# Side-chain swaps in a nanobody against a Leptospira helix-turn-helix protein

The nanobody covered a mostly helical surface of a Leptospira DNA-binding helix-turn-helix protein, where aliphatic side chains lay among charged ones. All structures and binding outcomes here were computer predictions, not measurements.

Target: MRASKKKESEKNVGFPERFRNLRLQKNLSQDELSKLVGIHANHLGRYERGLSKPSAETLQKLAEALDVSSDFLMAGASEDFAKAKFEDKDLLRMFQEIEKFPAEEKETIKKVLDAFLTKRKVQELSRA

Starting binder: EVQLVESGGGLVQAGGSLRLSCVASGILSSRHMNAWYRQPPGNERDWVATILRGDNNYADSVKGRFTVSRDNAKNTLYLQMNSLEPEDTATYYCWDNRRNIWGQGTLVTVSS

Computed backbone of the complex, before any changes:
């Protein structure tokens, strides 16, 4: 079970491995990432080996470069799906509140959102 | 299908200035990282500048001469290049971090 079902454990790995995997997903070397965020490459190597942890400010820059939240980068699978994709804080807040709704109300909201998104896709196709 | 299109390149004398533009067909977010790179003739693509919400970063060779900026209303990334030198001759590319996509490039030639 452990070996064959560990694909989801990627989000539960510690910070060093999660950081390395996210960097590789972006096709960035340690040197390239260091230049992009203004941090010495030897520091990034130490982060990936678990020899040191970034400051809060550095973590923020790294998270932005890797297109994830600082919380996800440091701690892993907390609200990672919703936070990783939202630039609009008001929209994120609304979805977080909606998540607490009874299941029946959430289904209704999802149907409304789906209809709106479908309508927009039809409008985009008609402009072609 | 987001595309990036660079423009504004051309021939300029040493000491001159150019402003490059990169227009995206999709939305560029003010909160996401974008960057400019350049590829000198016969060489590898080199990083030039990064726009990051809290700090902009520049290669040492362009600090004080180049300025990166973004206009979200026009969905456009800019690179203002001042005090150009022949060594700045290259094809300049913009890069969108979120989508990991590149533009086609715009050629800048700086004559002595």
């Amino acid at each position: 079970m452990r070996a064959s079902k560990k694909k989801e454990s990627e989000k539960n790995v510690g910070f060093p491995e999660r950081f390395r995997n996210l960097r590789l997903q972006k096709n960035l070397s340690q040197d390239e990432l260091s230049k992009l965020v203004g941090i010495h490459a030897n520091h990034l190597g130490r982060y990936e080996r678990g020899l040191s942890k970034p400051s809060a400010e550095t973590l923020q820059k790294l998270a932005e470069a890797l297109d994830v939240s600082s919380d996800f980068l440091m701690a892993g699978a907390s609200e990672d799906f919703a936070k990783a994709k939202f630039e609009d804080k008001d929209l994120l807040r609304m979805f977080q509140e909606i998540e607490k709704f009874p299941a029946e109300e959430k289904e209704t909201i999802k149907k409304v959102l789906d209809a709106f998104l479908t309508k927009r896709k039809v409008q985009e196709l008609s402009r072609a | 299908e987001v595309q990036l299109v660079e423009s504004g390149g051309g021939l300029v004398q040493a000491g001159g200035s150019l402003r490059l533009s990169c227009v995206a067909s999709g939305i560029l977010s003010s909160r996401h990282m974008n960057a400019w790179y350049r590829q000198p003739p016969g060489n590898e693509r080199d990083w030039v500048a990064t726009i990051l919400r809290g700090d902009n970063n520049y290669a040492d060779s362009v600090k004080g001469r180049f300025t990166v900026s973004r206009d979200n209303a026009k969905n456009t990334l800019y690179l203002q290049m001042n005090s150009l030198e022949p060594e700045d001759t290259a094809t300049y590319y913009c890069w969108d971090n979120r989508r990991n996509i590149w533009g086609q490039g715009t050629l800048v030639t700086v004559s002595s």

Numbering ran sequentially along each chain, without an antibody scheme. Each variant was built on and compared with the incumbent, the best design up to that point.

## L to E at position 52

Put simply, swapping L to E at position 52 was predicted to make the binder stick less tightly. In CDR2, L52 had packed against target K61 and E64, whereas the variant had no reliable pose. A carboxylate probably suited their aliphatic stems poorly and may have repelled E64.

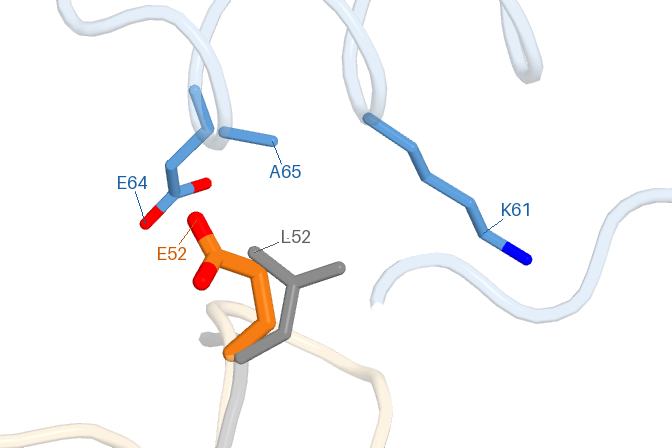
L to E at position 52, overlaid on the earlier pose near target K61, E64 and A65, with the old side chain gray, the new orange and target residues blue. In every panel, a dashed line is a polar contact in that particular model; only those that persist from model to model count as bonds in the text.

## S to D at position 29, D to N at 55, N to A at 57 and N to D at 97

Bearing these four swaps, the binder was predicted to bind less strongly. No dependable pose emerged. Binder S29 had lacked steady contact, but D55 had formed a salt bridge with target K61. Binder N57 had hydrogen-bonded to the target's L36 backbone, and N97 to K26 and the E64 and A65 backbone. No single swap could be blamed.

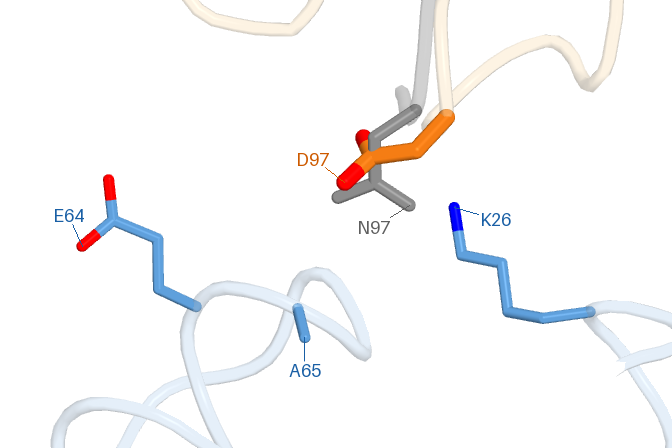
N to D at position 97, overlaid on the earlier pose near target K26, E64 and A65.

## S to I at position 29, H to R at 32, M to L at 33 and N to L at 34

In this CDR1 variant, predicted recognition of the target was better, and it became the incumbent. Binder positions 29 and 34 stayed out of steady contact, while R32 grazed target E64, much as H32 had grazed E64 and D67. Binder L33 kept methionine's packing on target A65 but not L36. The pose shifted, parting binder W47 from L36 and binder N97 from the E64 backbone. These contacts did not explain the gain, and no swap was isolated.

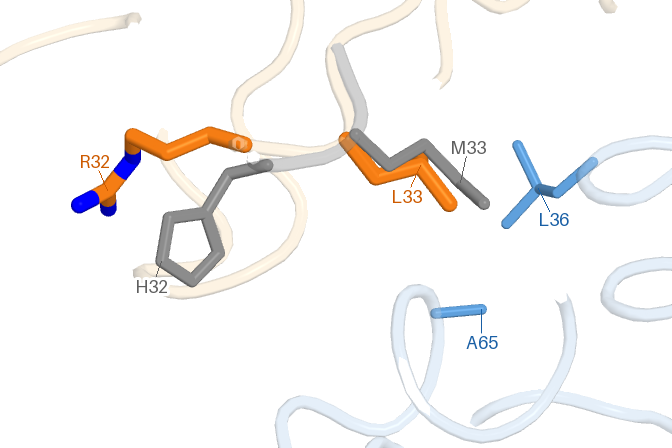
M to L at position 33 and H to R at 32 near target L36 and A65, with the old binder overlaid on the new pose.

## L to N at position 52

For L to N at position 52, predicted binding was lower. Leucine's packing on target K61 and E64 gave way to an uncertain pose. Since a neutral amide also fared poorly, lost hydrophobic surface seemed a likelier cause than charge alone.

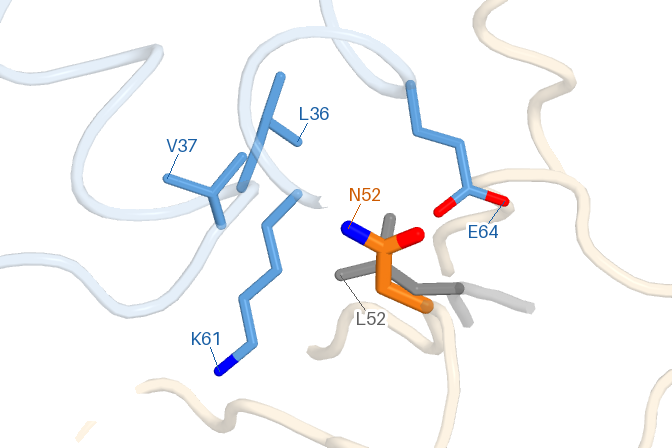
L to N at position 52 near target L36, V37, K61 and E64.

## N to I at position 97

The variant with N to I at position 97 was predicted to bind far less tightly than the incumbent. In CDR3, N97 had hydrogen-bonded to target K26 through both backbone and side chain, and to the A65 backbone. Isoleucine, which gave no convincing pose, presumably failed to replace the amide's bonds.

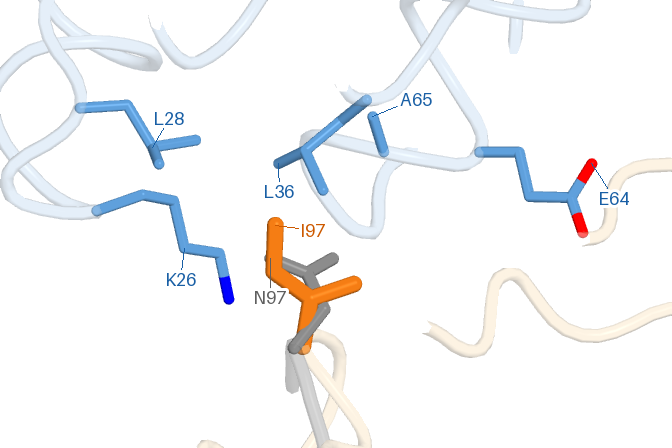
N to I at position 97 near target K26, L28, L36, E64 and A65.

## A to P at position 35

Swapping A to P at position 35 made the modelled binder stick far less tightly. Binder A35 had only brushed target L36, yet the variant could not be placed reliably. Proline lacks a backbone NH and may have distorted the strand supporting CDR1.

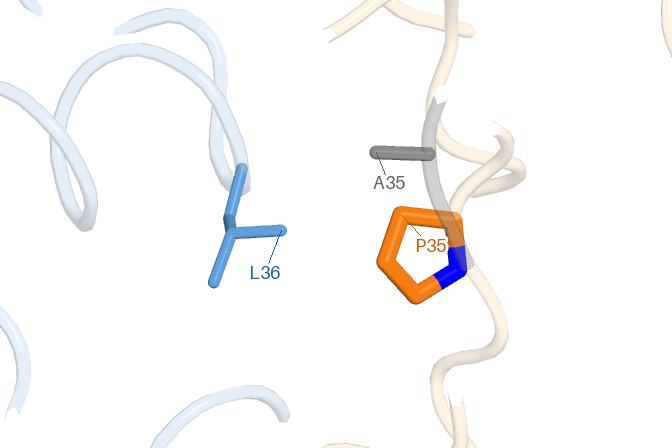
A to P at position 35 near target L36.

## R to L at position 53

With R to L at position 53, the binder was predicted to bind more strongly, and the swap was kept. Binder R53 had made a backbone hydrogen bond to target E64. Leucine instead packed on target Q60 and K61, and binder R98 gained a salt bridge to E64. A nonpolar side chain plausibly suited the stems of Q60 and K61 better.

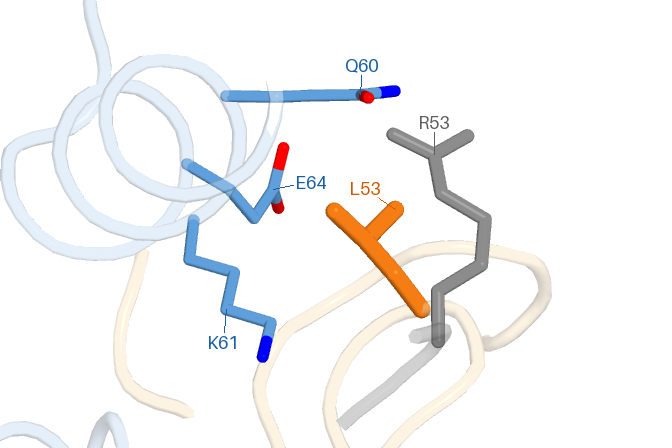
R to L at position 53 near target Q60, K61 and E64.

## L to N at position 53

In the variant with L to N at position 53, modelled recognition was poorer. Asparagine gave up the packing on target Q60 and K61 and merely skimmed E64. Binder L33 lost a contact it had regained with target L36, and binder R98 lost its bridge to E64. Leucine's packing therefore appeared to steady the wider interface.

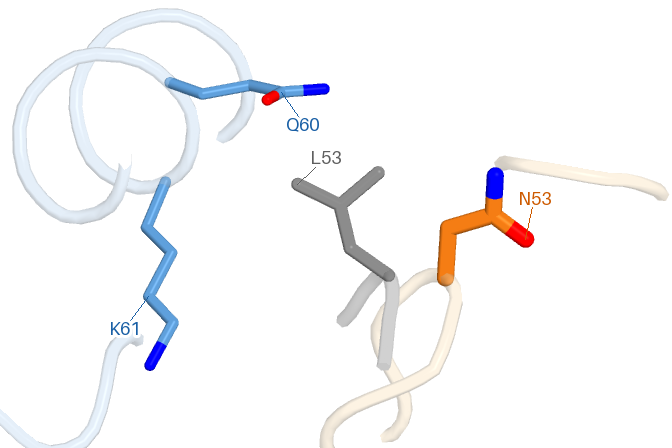
L to N at position 53 near target Q60 and K61.

## L to Y at position 33

For L to Y at position 33, computed binding was much lower. Binder L33 had rested against target L36 and A65, while tyrosine yielded no trustworthy pose. Its ring was probably too bulky for a site that had accommodated methionine and leucine.

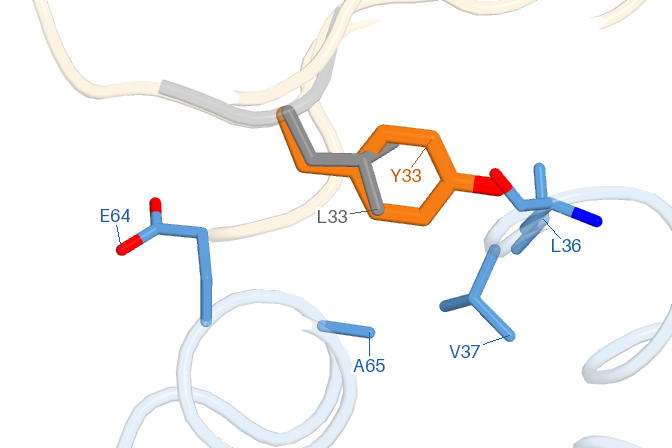
L to Y at position 33, overlaid on the earlier pose near target L36, V37, E64 and A65.

## L to I at position 52

The variant with L to I at position 52 was predicted to bind more tightly than the incumbent and replaced it. Isoleucine kept the packing on target K61 and E64 but dropped leucine's contact with V37. It preserved the hydrophobicity that glutamate and asparagine lacked, although the contacts did not show why it surpassed leucine.

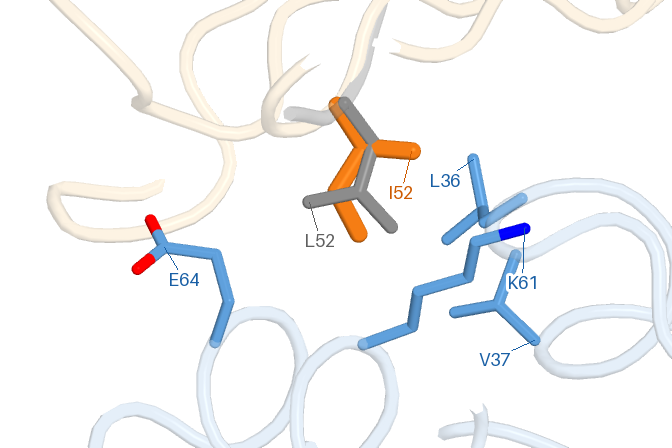
L to I at position 52 near target L36, V37, K61 and E64.

## T to M at position 50, I to L at 52, N to Q at 57 and R to H at 98

Together, these swaps were predicted to make the binder stick far less tightly. The pose became uncertain. Binder T50 had packed on target L36 and I52 on K61 and E64, while binder N57 had bonded to the L36 backbone and lain against G38. Binder R98 had bridged target E64 and D67, a role for which the shorter, mostly neutral histidine seemed ill suited. Individual effects remained unresolved.

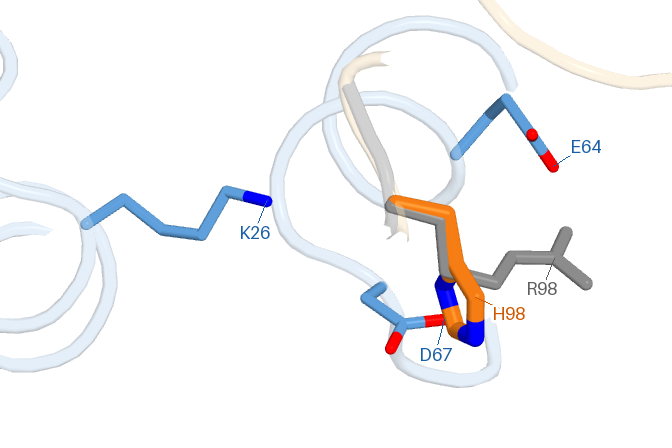
R to H at position 98, overlaid on the earlier pose near target K26, E64 and D67.

## R to V at position 98

Bearing R to V at position 98, the binder was expected to bind much less strongly. Valine still packed on target D67, but the salt bridges to E64 and D67 disappeared. Arginine's reach and positive charge thus appeared to matter more than packing alone.

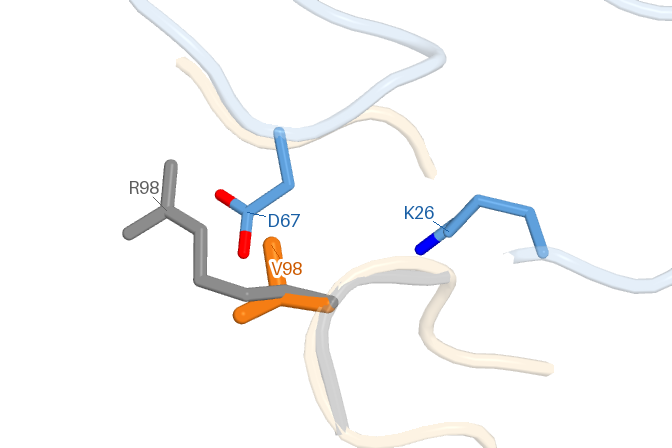
R to V at position 98 near target K26 and D67, with the old binder overlaid on the new pose.

## N to W at position 97

In the variant with N to W at position 97, predicted recognition was far poorer. Binder N97 had packed on target A65 and hydrogen-bonded to its backbone and to K26; tryptophan produced no credible pose. Like the earlier swaps here, it removed a compact amide that seemed closely matched to these partners.

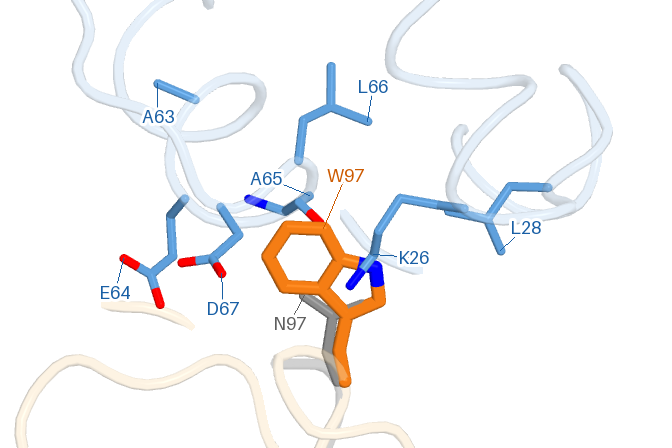
N to W at position 97, overlaid on the earlier pose near target K26, L28 and A63 to D67.

## N to T at position 56

For N to T at position 56, predicted binding was higher, and the swap was carried forward. Neither residue steadily touched the target, but binder T50 regained a hydrogen bond to the target's L36 backbone. Threonine may have acted indirectly by adjusting the shape of CDR2.

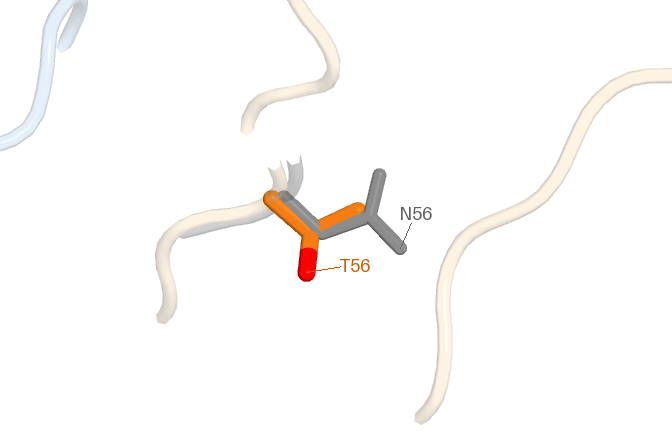
N to T at position 56, with no target residue close enough to draw.

## D to S at position 55

The variant with D to S at position 55 was predicted to bind about as tightly as the incumbent, which stayed. Binder D55 had packed on and formed a salt bridge with target K61, but lay near the like-charged target E57. Serine hydrogen-bonded to K61, so relief of repulsion may have offset the lost bridge.

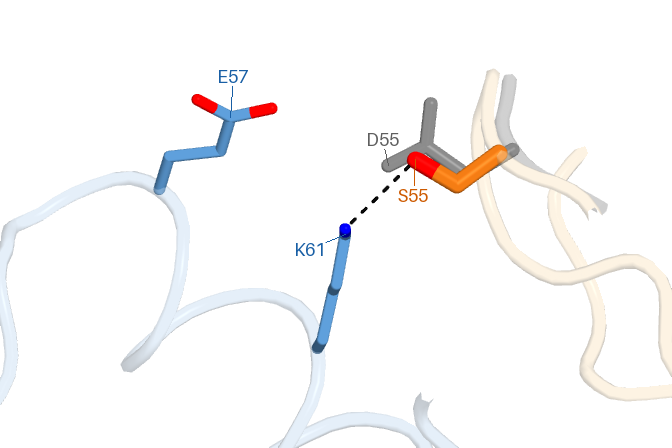
D to S at position 55 near target E57 and K61.

## L to I at position 28

Swapping L to I at binder position 28 left the predicted grip essentially as before, and the swap was not kept. Neither isomer made steady target contact from this part of CDR1, which probably made the change in branching unimportant.

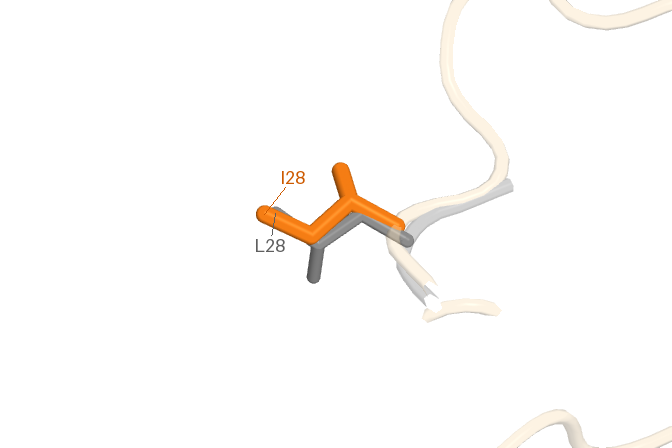
L to I at binder position 28, with no target residue close enough to draw.

## S to G at position 30

Bearing S to G at position 30, the binder bound with about the same computed strength, so serine remained. This CDR1 position had no lasting target contact before or after, and its hydroxyl appeared dispensable.

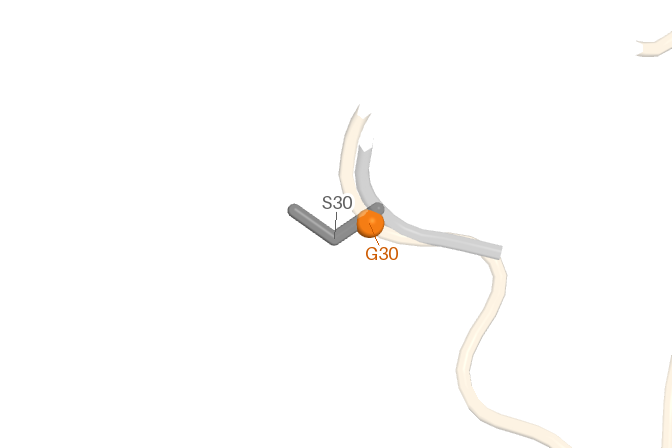
S to G at position 30, with no target residue close enough to draw.

## L to V at position 33, L to S at 53, N to R at 57 and N to H at 97

In this variant, modelled recognition was much poorer. No reliable pose was found. Smaller side chains replaced binder L33, which had packed on target L36 and A65, and binder L53, which had packed on Q60 and K61. Larger ones replaced binder N57 and N97, which had bonded to the target backbone at L36 and A65, respectively. Any of these swaps could have contributed.

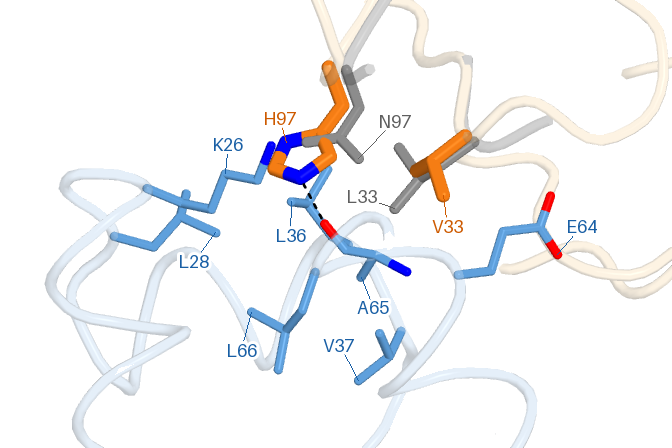
N to H at position 97 and L to V at 33 near target K26, L28, L36, V37, E64, A65 and L66.

## R to N at position 99

For R to N at position 99, predicted binding was roughly steady, and the incumbent was retained. Unlike its CDR3 neighbor R98, neither residue engaged the target consistently, suggesting that positive charge mattered only where it met a partner.

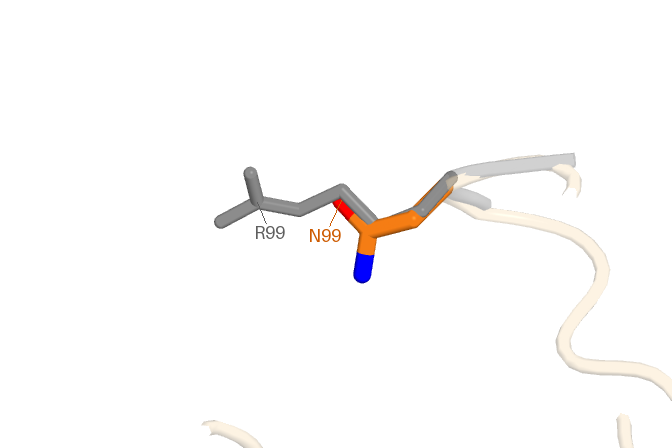
R to N at position 99, with no target residue close enough to draw.

## The final design and what this target favored

The best design carried I29, R32, L33, L34, I52, L53 and T56. It was predicted to bind far better than the starting binder, with a confidently modelled interface.

Final binder: EVQLVESGGGLVQAGGSLRLSCVASGILISRRLLAWYRQPPGNERDWVATIILGDTNYADSVKGRFTVSRDNAKNTLYLQMNSLEPEDTATYYCWDNRRNIWGQGTLVTVSS

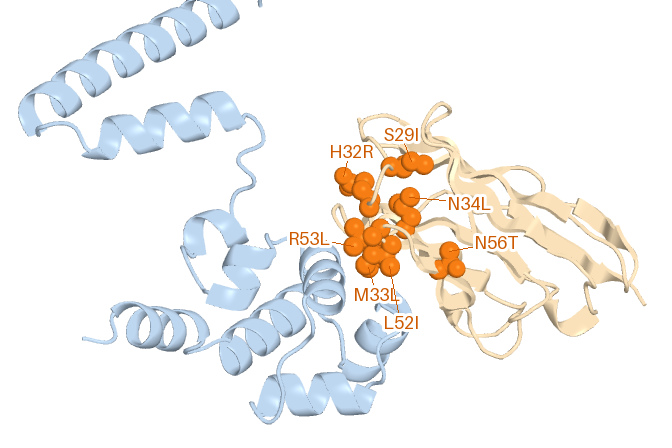
The final complex, with the target pale blue, the binder pale orange and side chains that differ from the start as orange spheres.

The predictions favored aliphatic side chains at binder positions 33, 52 and 53: leucine against target L36 and A65, isoleucine against K61 and E64, and leucine against Q60 and K61. They also favored binder N97 for hydrogen bonds to target K26 and the A65 backbone, and binder R98 for salt bridges to E64 and D67.

Binder T50, N57 and W95 surrounded target L36, and binder W47 packed on K35, although none was tested alone. Threonine was preferred to asparagine at binder position 56, aspartate or serine served at 55, and positions 28, 30 and 99 tolerated the swaps tried.

The predictions argued against polar replacements at binder positions 52 and 53, tyrosine at 33, proline at 35, hydrophobic replacements at 97 and loss of the arginine at 98.